# Side-chain substitutions in a nanobody modelled against a plasmid stabilization protein

The target was a plasmid stabilization protein from unclassified Acidobacteriota, or possibly one domain of it: MNVSEPASLELTEAVRWYEERRPGWGSRLFDSVTDALTLIEAYSEIGSVRQGPFSARQFRVRGFPYVIVYRVRSDDIYVVAVAHTSRRPGYWSHRD

The binder was a nanobody (VHH), numbered sequentially along its chain, which began as: EVQLVESGGGLVQAGGSLRLSCVASGITISKHMLAWYRQPPGNERDWVATIFGTGTDYADSVKGRFTVSRDNAKNTLYLQMNSLEPEDTATYYCWDYKNRIWGQGTLVTVSS

Co-folded model of the target and the binder:
């Protein structure tokens, strides 16, 4: 599994944002994302297929308004985004 | 037991450089989101920098001067601090978001 640099940055910003608002909530977000990534690694097709010219899968982060956007590649899983559900759908589509 | 131990602090003149280290035990740092915070004398702890995977993020006050990095083989987090200013004087802490654990801190004093 490979987490892209833009996805890593999105996660670090989100975790800090939650931790600053309430101690322990950044840790909870990180744990929920880690749980989601573990499931995706074990069951790569668990996420819903997003229709479009750049097929990707989405998997919800439990308890938080985020989705993991990822692609299943020939040799690994590539995490494209850790996307807040309020953002425009497909804003990440220019990412590899 | 999870432990984070900072080192590398000291007295340095304005414009100088220091490299801080945070040695971790009880965790594998490559799987964790880690950060540097600092506490100026008499003030609250302020966020400095965060690293997870290949992603790094910095407080505006340190962008372009500070660089966070890690060495997975040594299980060590680093903070390279260049162009130090007196306002950078603080106790610097490393932080693990997963376990919510602080190190004991290392003091950096920047003299004008």

The site was a largely helical surface on which the target's Leu11, Thr12, Val15 and Phe30 lay among charged residues. The binder's Met33 (CDR1) touched this group, with Thr50 and Phe52 (CDR2) alongside, while its framework Trp47 rested on target Arg16. The binder's CDR3 reached target Glu19, Ser27 and Asp31. All structures and binding outcomes here were computed, and none was measured. Each mutant was compared with its parent, the best design up to that point.

1. Y97F, in CDR3, was predicted to destabilize the complex. Tyr97 had packed against target Val15 and Glu19. Phenylalanine kept Val15 and a backbone hydrogen bond to target Ser27 but lost Glu19, and the binder's Arg100 moved its salt bridge from Glu19 to target Asp31. The hydroxyl may have suited this polar edge, although contacts also changed in CDR2.

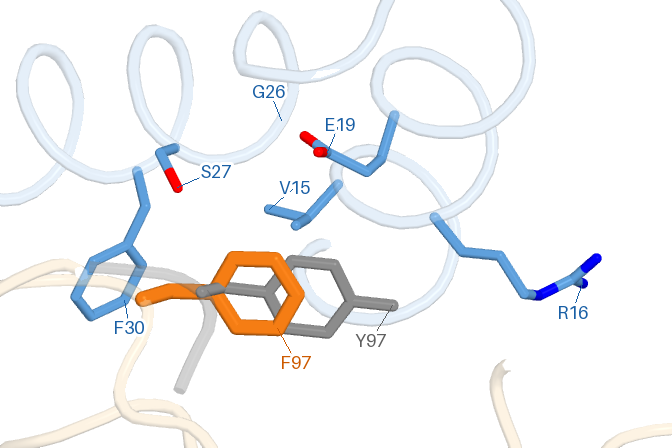
Y97F near target Val15, Glu19 and Ser27, with the old side chain gray, the new one orange and target residues blue. The close-ups each come from a single predicted structure, whose polar contacts are dashed; a bond that most other predictions lack is treated as absent in the text.

2. G53R, in CDR2, strongly destabilized the predicted complex. Gly53 had only grazed target Ser8, and the mutant could not be placed with confidence. With no contacts to inspect, one could only suppose that a long, charged side chain found no suitable partner near the target's N-terminus.

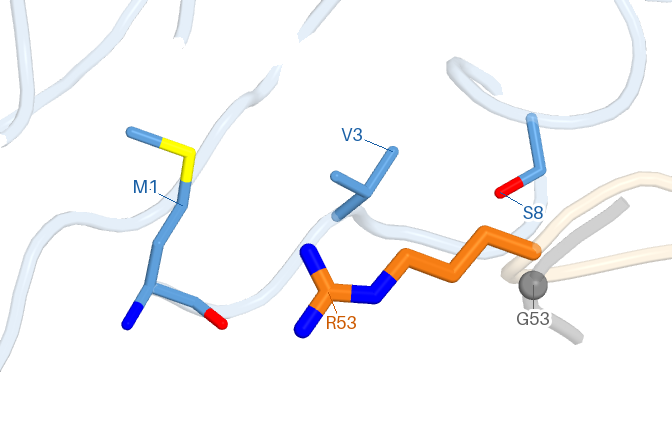
G53R overlaid on the parent's pose, with target Met1, Val3 and Ser8.

3. For G55D, also in CDR2, the prediction was severe destabilization. Gly55 had lain at the fringe of target Glu5, Ser8 and Leu9, whereas the mutant had no reliable binding geometry. A carboxylate there would plausibly have been repelled by Glu5 and poorly solvated beside the leucine.

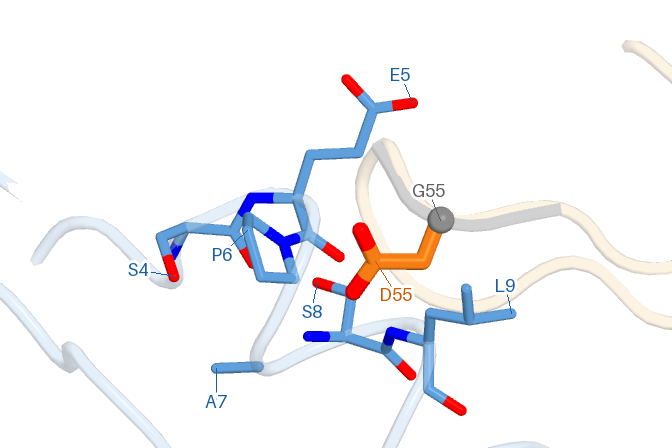
G55D superimposed on the parent's pose, with target residues Ser4 to Leu9.

4. The CDR3 substitution K98F was predicted to destabilize the complex greatly. Lys98 had made a backbone hydrogen bond to target Ser27, packed on Phe30 and formed a salt bridge with Asp31. No dependable pose emerged for the mutant. Lysine offers a flexible hydrocarbon stem with a charged tip, and a rigid, neutral ring probably could not serve both roles.

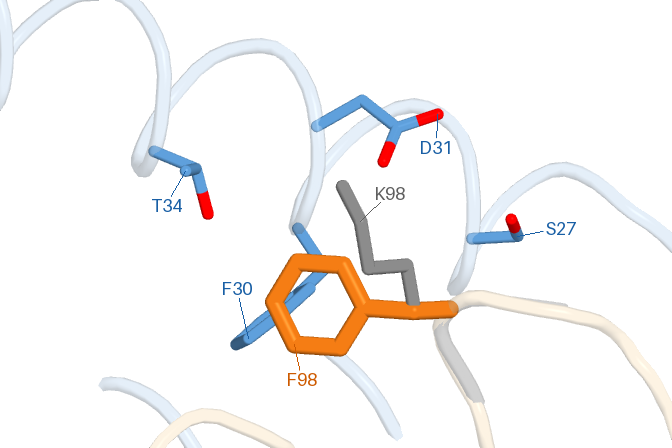
K98F laid over the parent's pose, with target Ser27, Phe30, Asp31 and Thr34.

5. G55A was predicted to stabilize the complex, and this mutant became the parent. Where glycine had scarcely reached the target, the alanine methyl packed against its Ser8 and Leu9. The binder's Phe52 also gained contact with target Thr12. The methyl appeared to fill a small gap without burying a charge, and may have stiffened the loop.

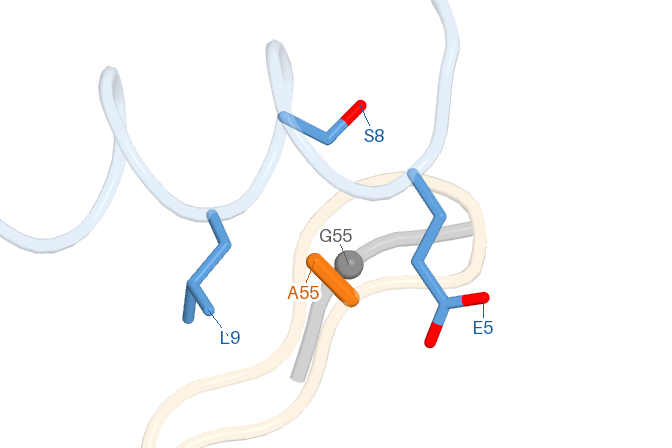
G55A with target Glu5, Ser8 and Leu9.

6. At the next position in CDR2, T56I left predicted stability essentially unchanged and was not retained. Threonine and isoleucine alike merely brushed target Leu9, while the binder's Asp57 lost its packing on that residue. The added hydrophobic surface apparently had little to rest against.

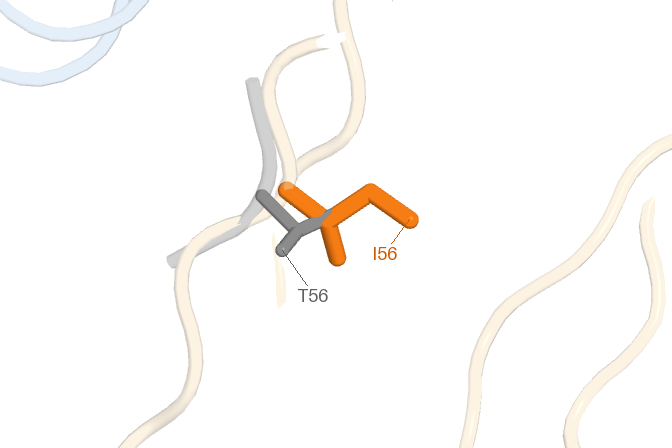
T56I, with no target residue near enough to be drawn.

7. A large predicted destabilization followed T50R in CDR2. Thr50 had packed on target Thr12, but arginine met Val15 instead and the binder shifted. Its Met33 and Phe52 also lost Thr12. New salt bridges, from binder Asp57 to target Arg16 and binder Arg100 to target Asp31, did not compensate. Arginine was probably too large for this closely packed centre.

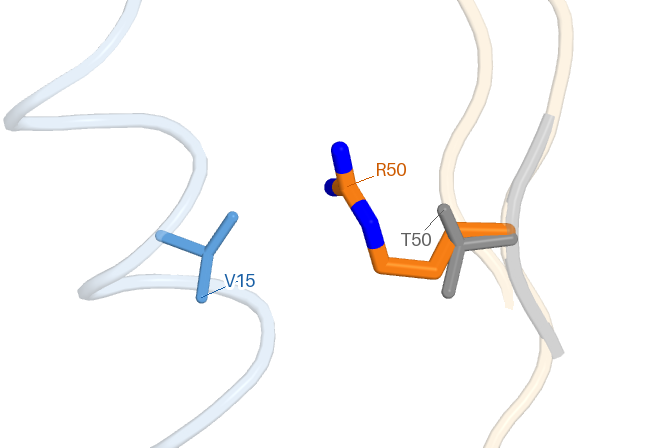
T50R with target Val15, the parent overlaid on the mutant's pose.

8. R100H, in CDR3, was predicted to be strongly destabilizing. Arg100 had formed a salt bridge with target Glu19 and lain along Pro23, Gly24 and Ser27. Histidine, shorter and mostly neutral, made only a hydrogen bond to target Asp31. The binder's Tyr97 gained packing, but its Phe52 lost target Thr12 and Phe30, suggesting that the disturbance reached the hydrophobic centre.

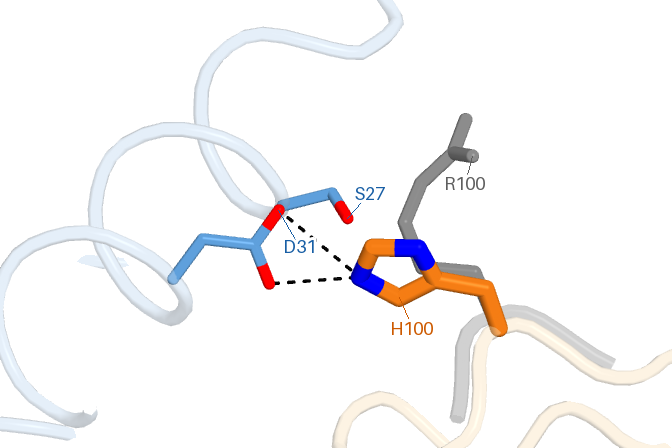
R100H with target Ser27 and Asp31, the parent superimposed on the mutant's pose.

9. With R100L, the modelled complex was greatly destabilized. Leucine preserved packing on target Gly24 and Ser27 but gave up Pro23 and the salt bridge to Glu19. Hydrocarbon contact alone seemed a poor replacement for a positive charge between acidic residues.

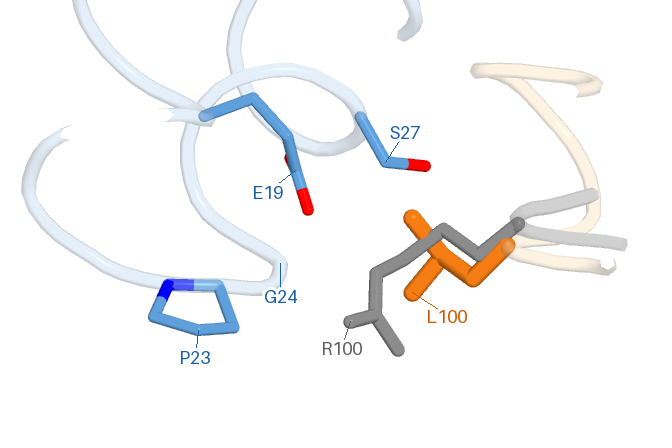
R100L with target Glu19, Pro23, Gly24 and Ser27.

10. R100S was predicted to destabilize the complex, though less severely. Serine came only marginally within reach of target Glu19, Gly24 and Ser27, so both the salt bridge and the close packing disappeared. The contacts did not explain why this cost less than leucine had.

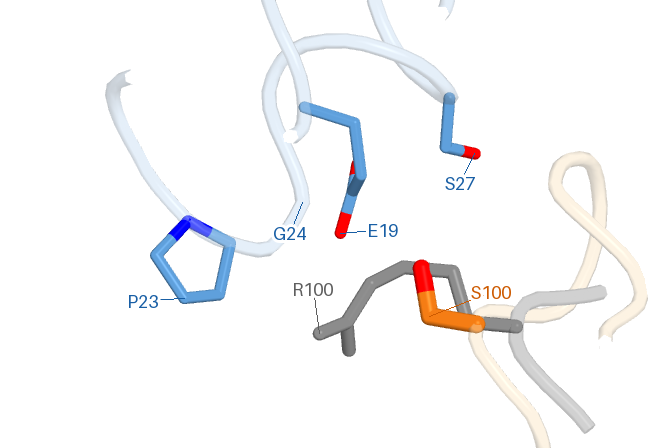
R100S beside target Glu19, Pro23, Gly24 and Ser27.

11. Glutamine, introduced by R100Q, was predicted to be destabilizing. It hydrogen-bonded to target Glu19 and the Gly24 backbone and still packed on Ser27, while the binder's Lys98 lost target Phe30. Even a long polar side chain that reached the same acid fell short of arginine, which pointed to the charge itself.

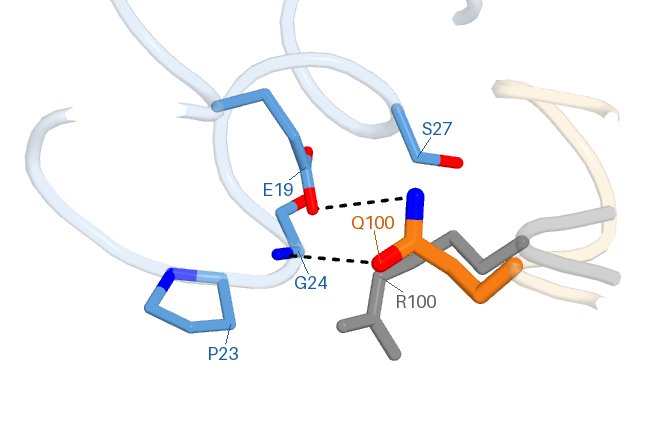
R100Q with the target's Glu19, Pro23, Gly24 and Ser27.

12. D57I, in CDR2, stabilized the predicted complex and joined G55A in the parent. Asp57 had touched target Leu9 but held its negative charge near Glu13. Isoleucine packed on target Thr12, Glu13 and Arg16, presumably relieving repulsion and exploiting the hydrocarbon portions of these polar residues. Elsewhere, the binder's Arg100 now paired with target Asp31, its Phe52 lost Thr12, and its Tyr97 lost Arg16 and Glu19.

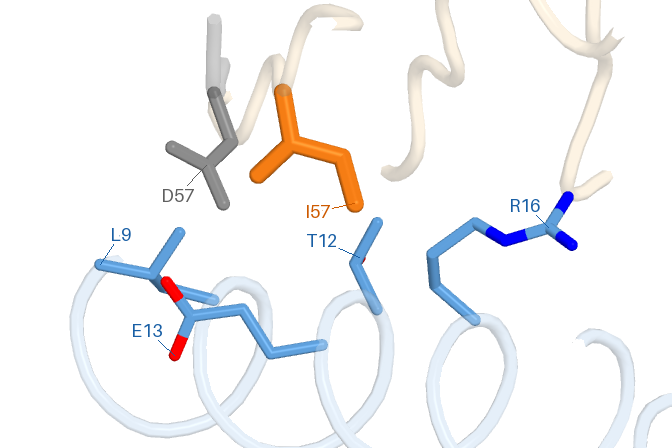
D57I with target Leu9, Thr12, Glu13 and Arg16.

13. No appreciable change in stability was predicted for N99T, in CDR3, so the parent stood. Neither side chain made persistent contact with the target. The binder's Tyr97 and Lys98 gained packing on target Glu19 and Phe30, respectively, without evident benefit.

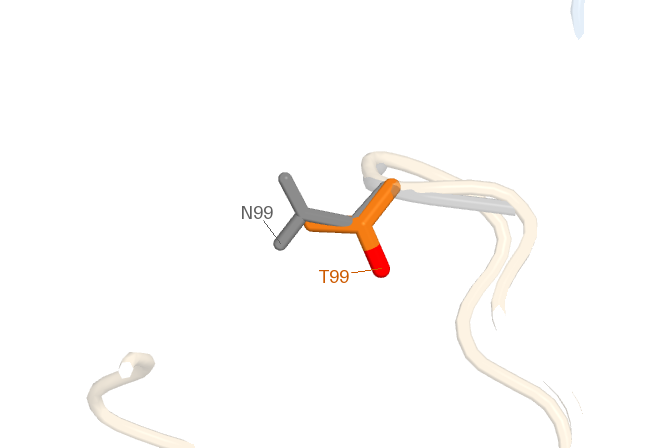
N99T, with no target residue close enough to show.

14. A55L was predicted to destabilize the complex severely. Alanine had fitted against target Ser8 and Leu9, but the leucine mutant gave no trustworthy pose. Taken with the glycine and aspartate results, this suggested a shallow space with room for a methyl and little more.

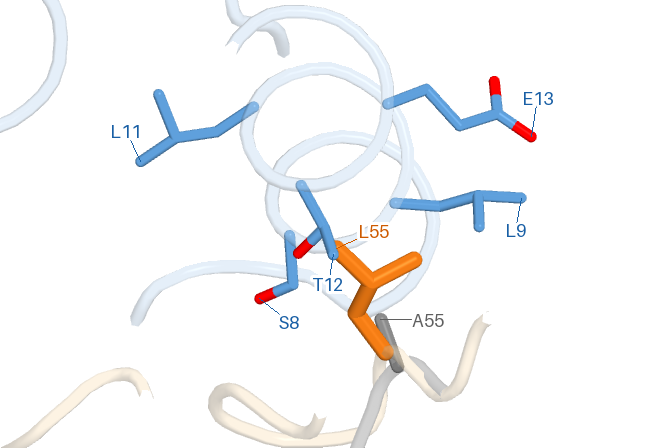
A55L overlaid on the parent's pose, with target Ser8, Leu9, Leu11, Thr12 and Glu13.

15. The prediction for I57F was a large destabilization. Isoleucine had lain across target Thr12, Glu13 and Arg16, whereas the mutant's placement was uncertain. Hydrophobicity alone appeared insufficient, perhaps because a broad, flat ring could not fit against this stretch of helix.

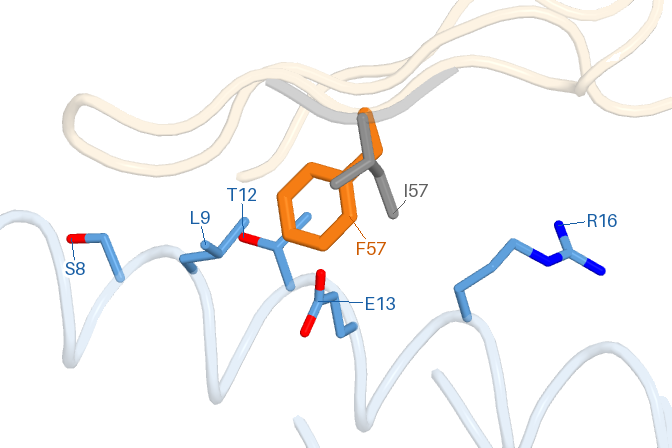
I57F laid over the parent's pose, with target Ser8, Leu9, Thr12, Glu13 and Arg16.

16. I57V, which removed just one carbon, was predicted to destabilize the complex greatly. Valine retained target Thr12 and Arg16 but no longer packed on Glu13, and the binder's Thr54 lost target Glu5. The penalty was larger than these losses readily explained, but it implied that isoleucine's reach mattered.

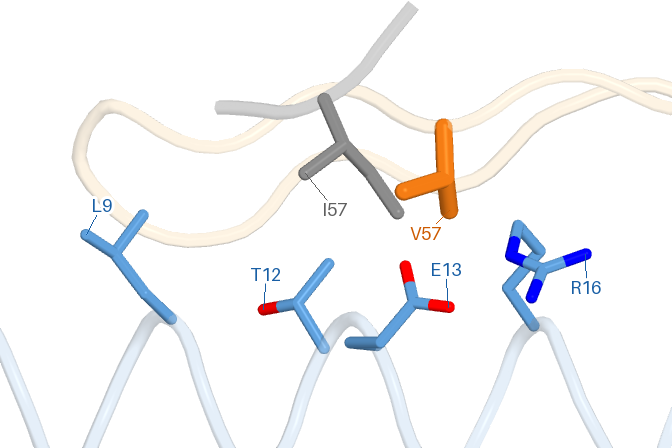
I57V with target Leu9, Thr12, Glu13 and Arg16.

17. R100T brought a large predicted destabilization. In this parent, Arg100 packed on target Ser27 and formed a salt bridge with Asp31. Threonine only skimmed Ser27. Whichever acid was the partner, a long cationic side chain seemed to be preferred.

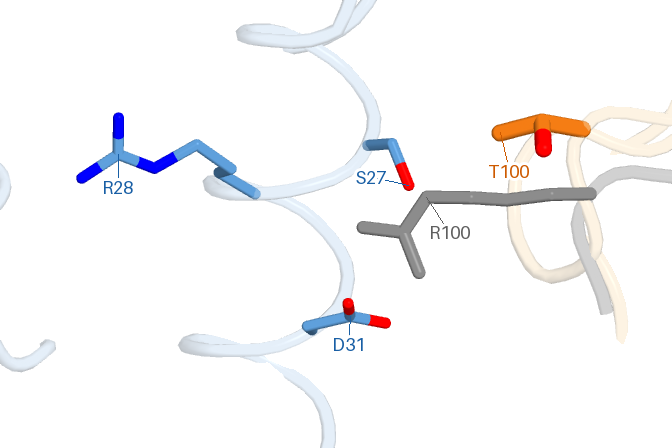
R100T with target Ser27, Arg28 and Asp31.

18. G53L was predicted to stabilize the complex and was carried forward. Gly53 had made no lasting contact in this parent, while leucine packed on target Val3, extending the interface to an N-terminal loop. A nonpolar partner would explain why leucine helped where arginine had not, although the two were tested in different parents.

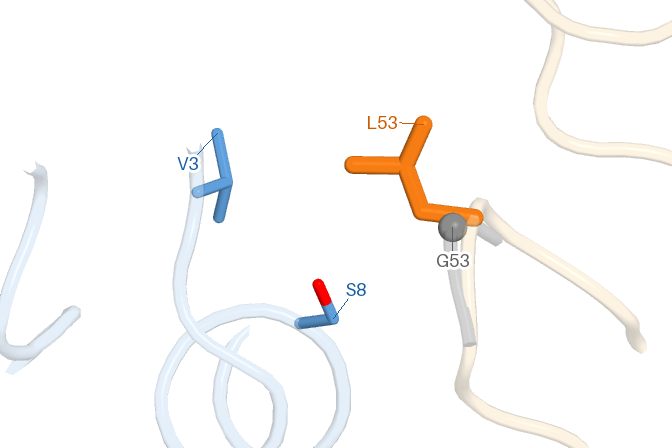
G53L with target Val3 and Ser8.

19. R100K had no appreciable effect on predicted stability, and arginine was kept. Lysine lost the packing on target Ser27 but preserved the salt bridge to Asp31. Of the replacements tried here, only this one kept a full positive charge, and only this one was tolerated.

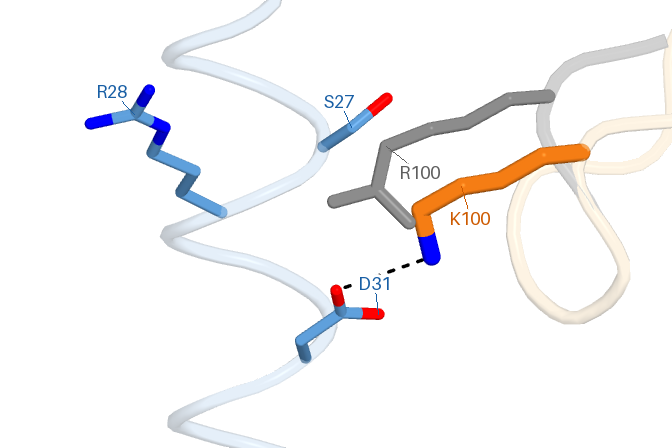
R100K with target Ser27, Arg28 and Asp31.

The best design combined G53L, G55A and D57I, all in CDR2. Its interface was modelled with confidence, and its complex was predicted to be far more stable than the starting one. Its sequence was: EVQLVESGGGLVQAGGSLRLSCVASGITISKHMLAWYRQPPGNERDWVATIFLTATIYADSVKGRFTVSRDNAKNTLYLQMNSLEPEDTATYYCWDYKNRIWGQGTLVTVSS

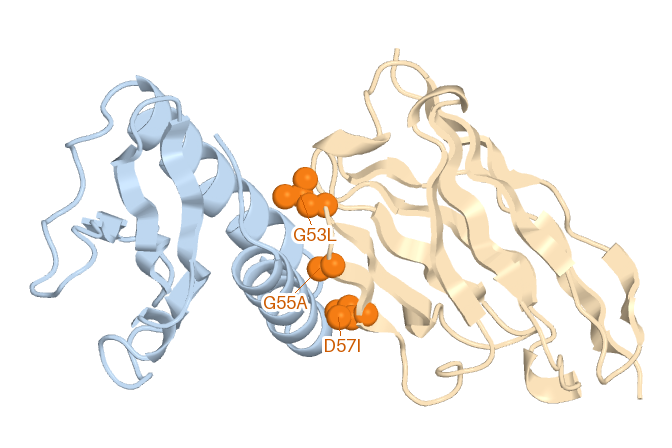
The final complex, with the target pale blue, the binder pale orange and the substituted side chains as orange spheres.

The predictions favored a closely fitted nonpolar surface against the target's helical face. The binder's Met33 and Phe52 covered target Leu11 and Phe30, and its Trp47 met Arg16, although none of these was varied. Binder position 50, against target Thr12, favored compact threonine over arginine. The rest of CDR2 called for precise sizing: leucine at 53 for target Val3, alanine at 55 for Ser8 and Leu9, and isoleucine at 57 across Thr12, Glu13 and Arg16.

In CDR3, the predictions favored tyrosine at 97 beside target Val15 and Glu19, lysine over phenylalanine at 98, and arginine or lysine at 100 within reach of target Asp31. Binder positions 56 and 99 were indifferent to the substitutions tried. The features to avoid were acids near target Glu5 or Glu13, arginine at binder position 50 or 53, extra bulk at 55, a larger or smaller hydrophobic residue at 57, and loss of the positive charges in CDR3.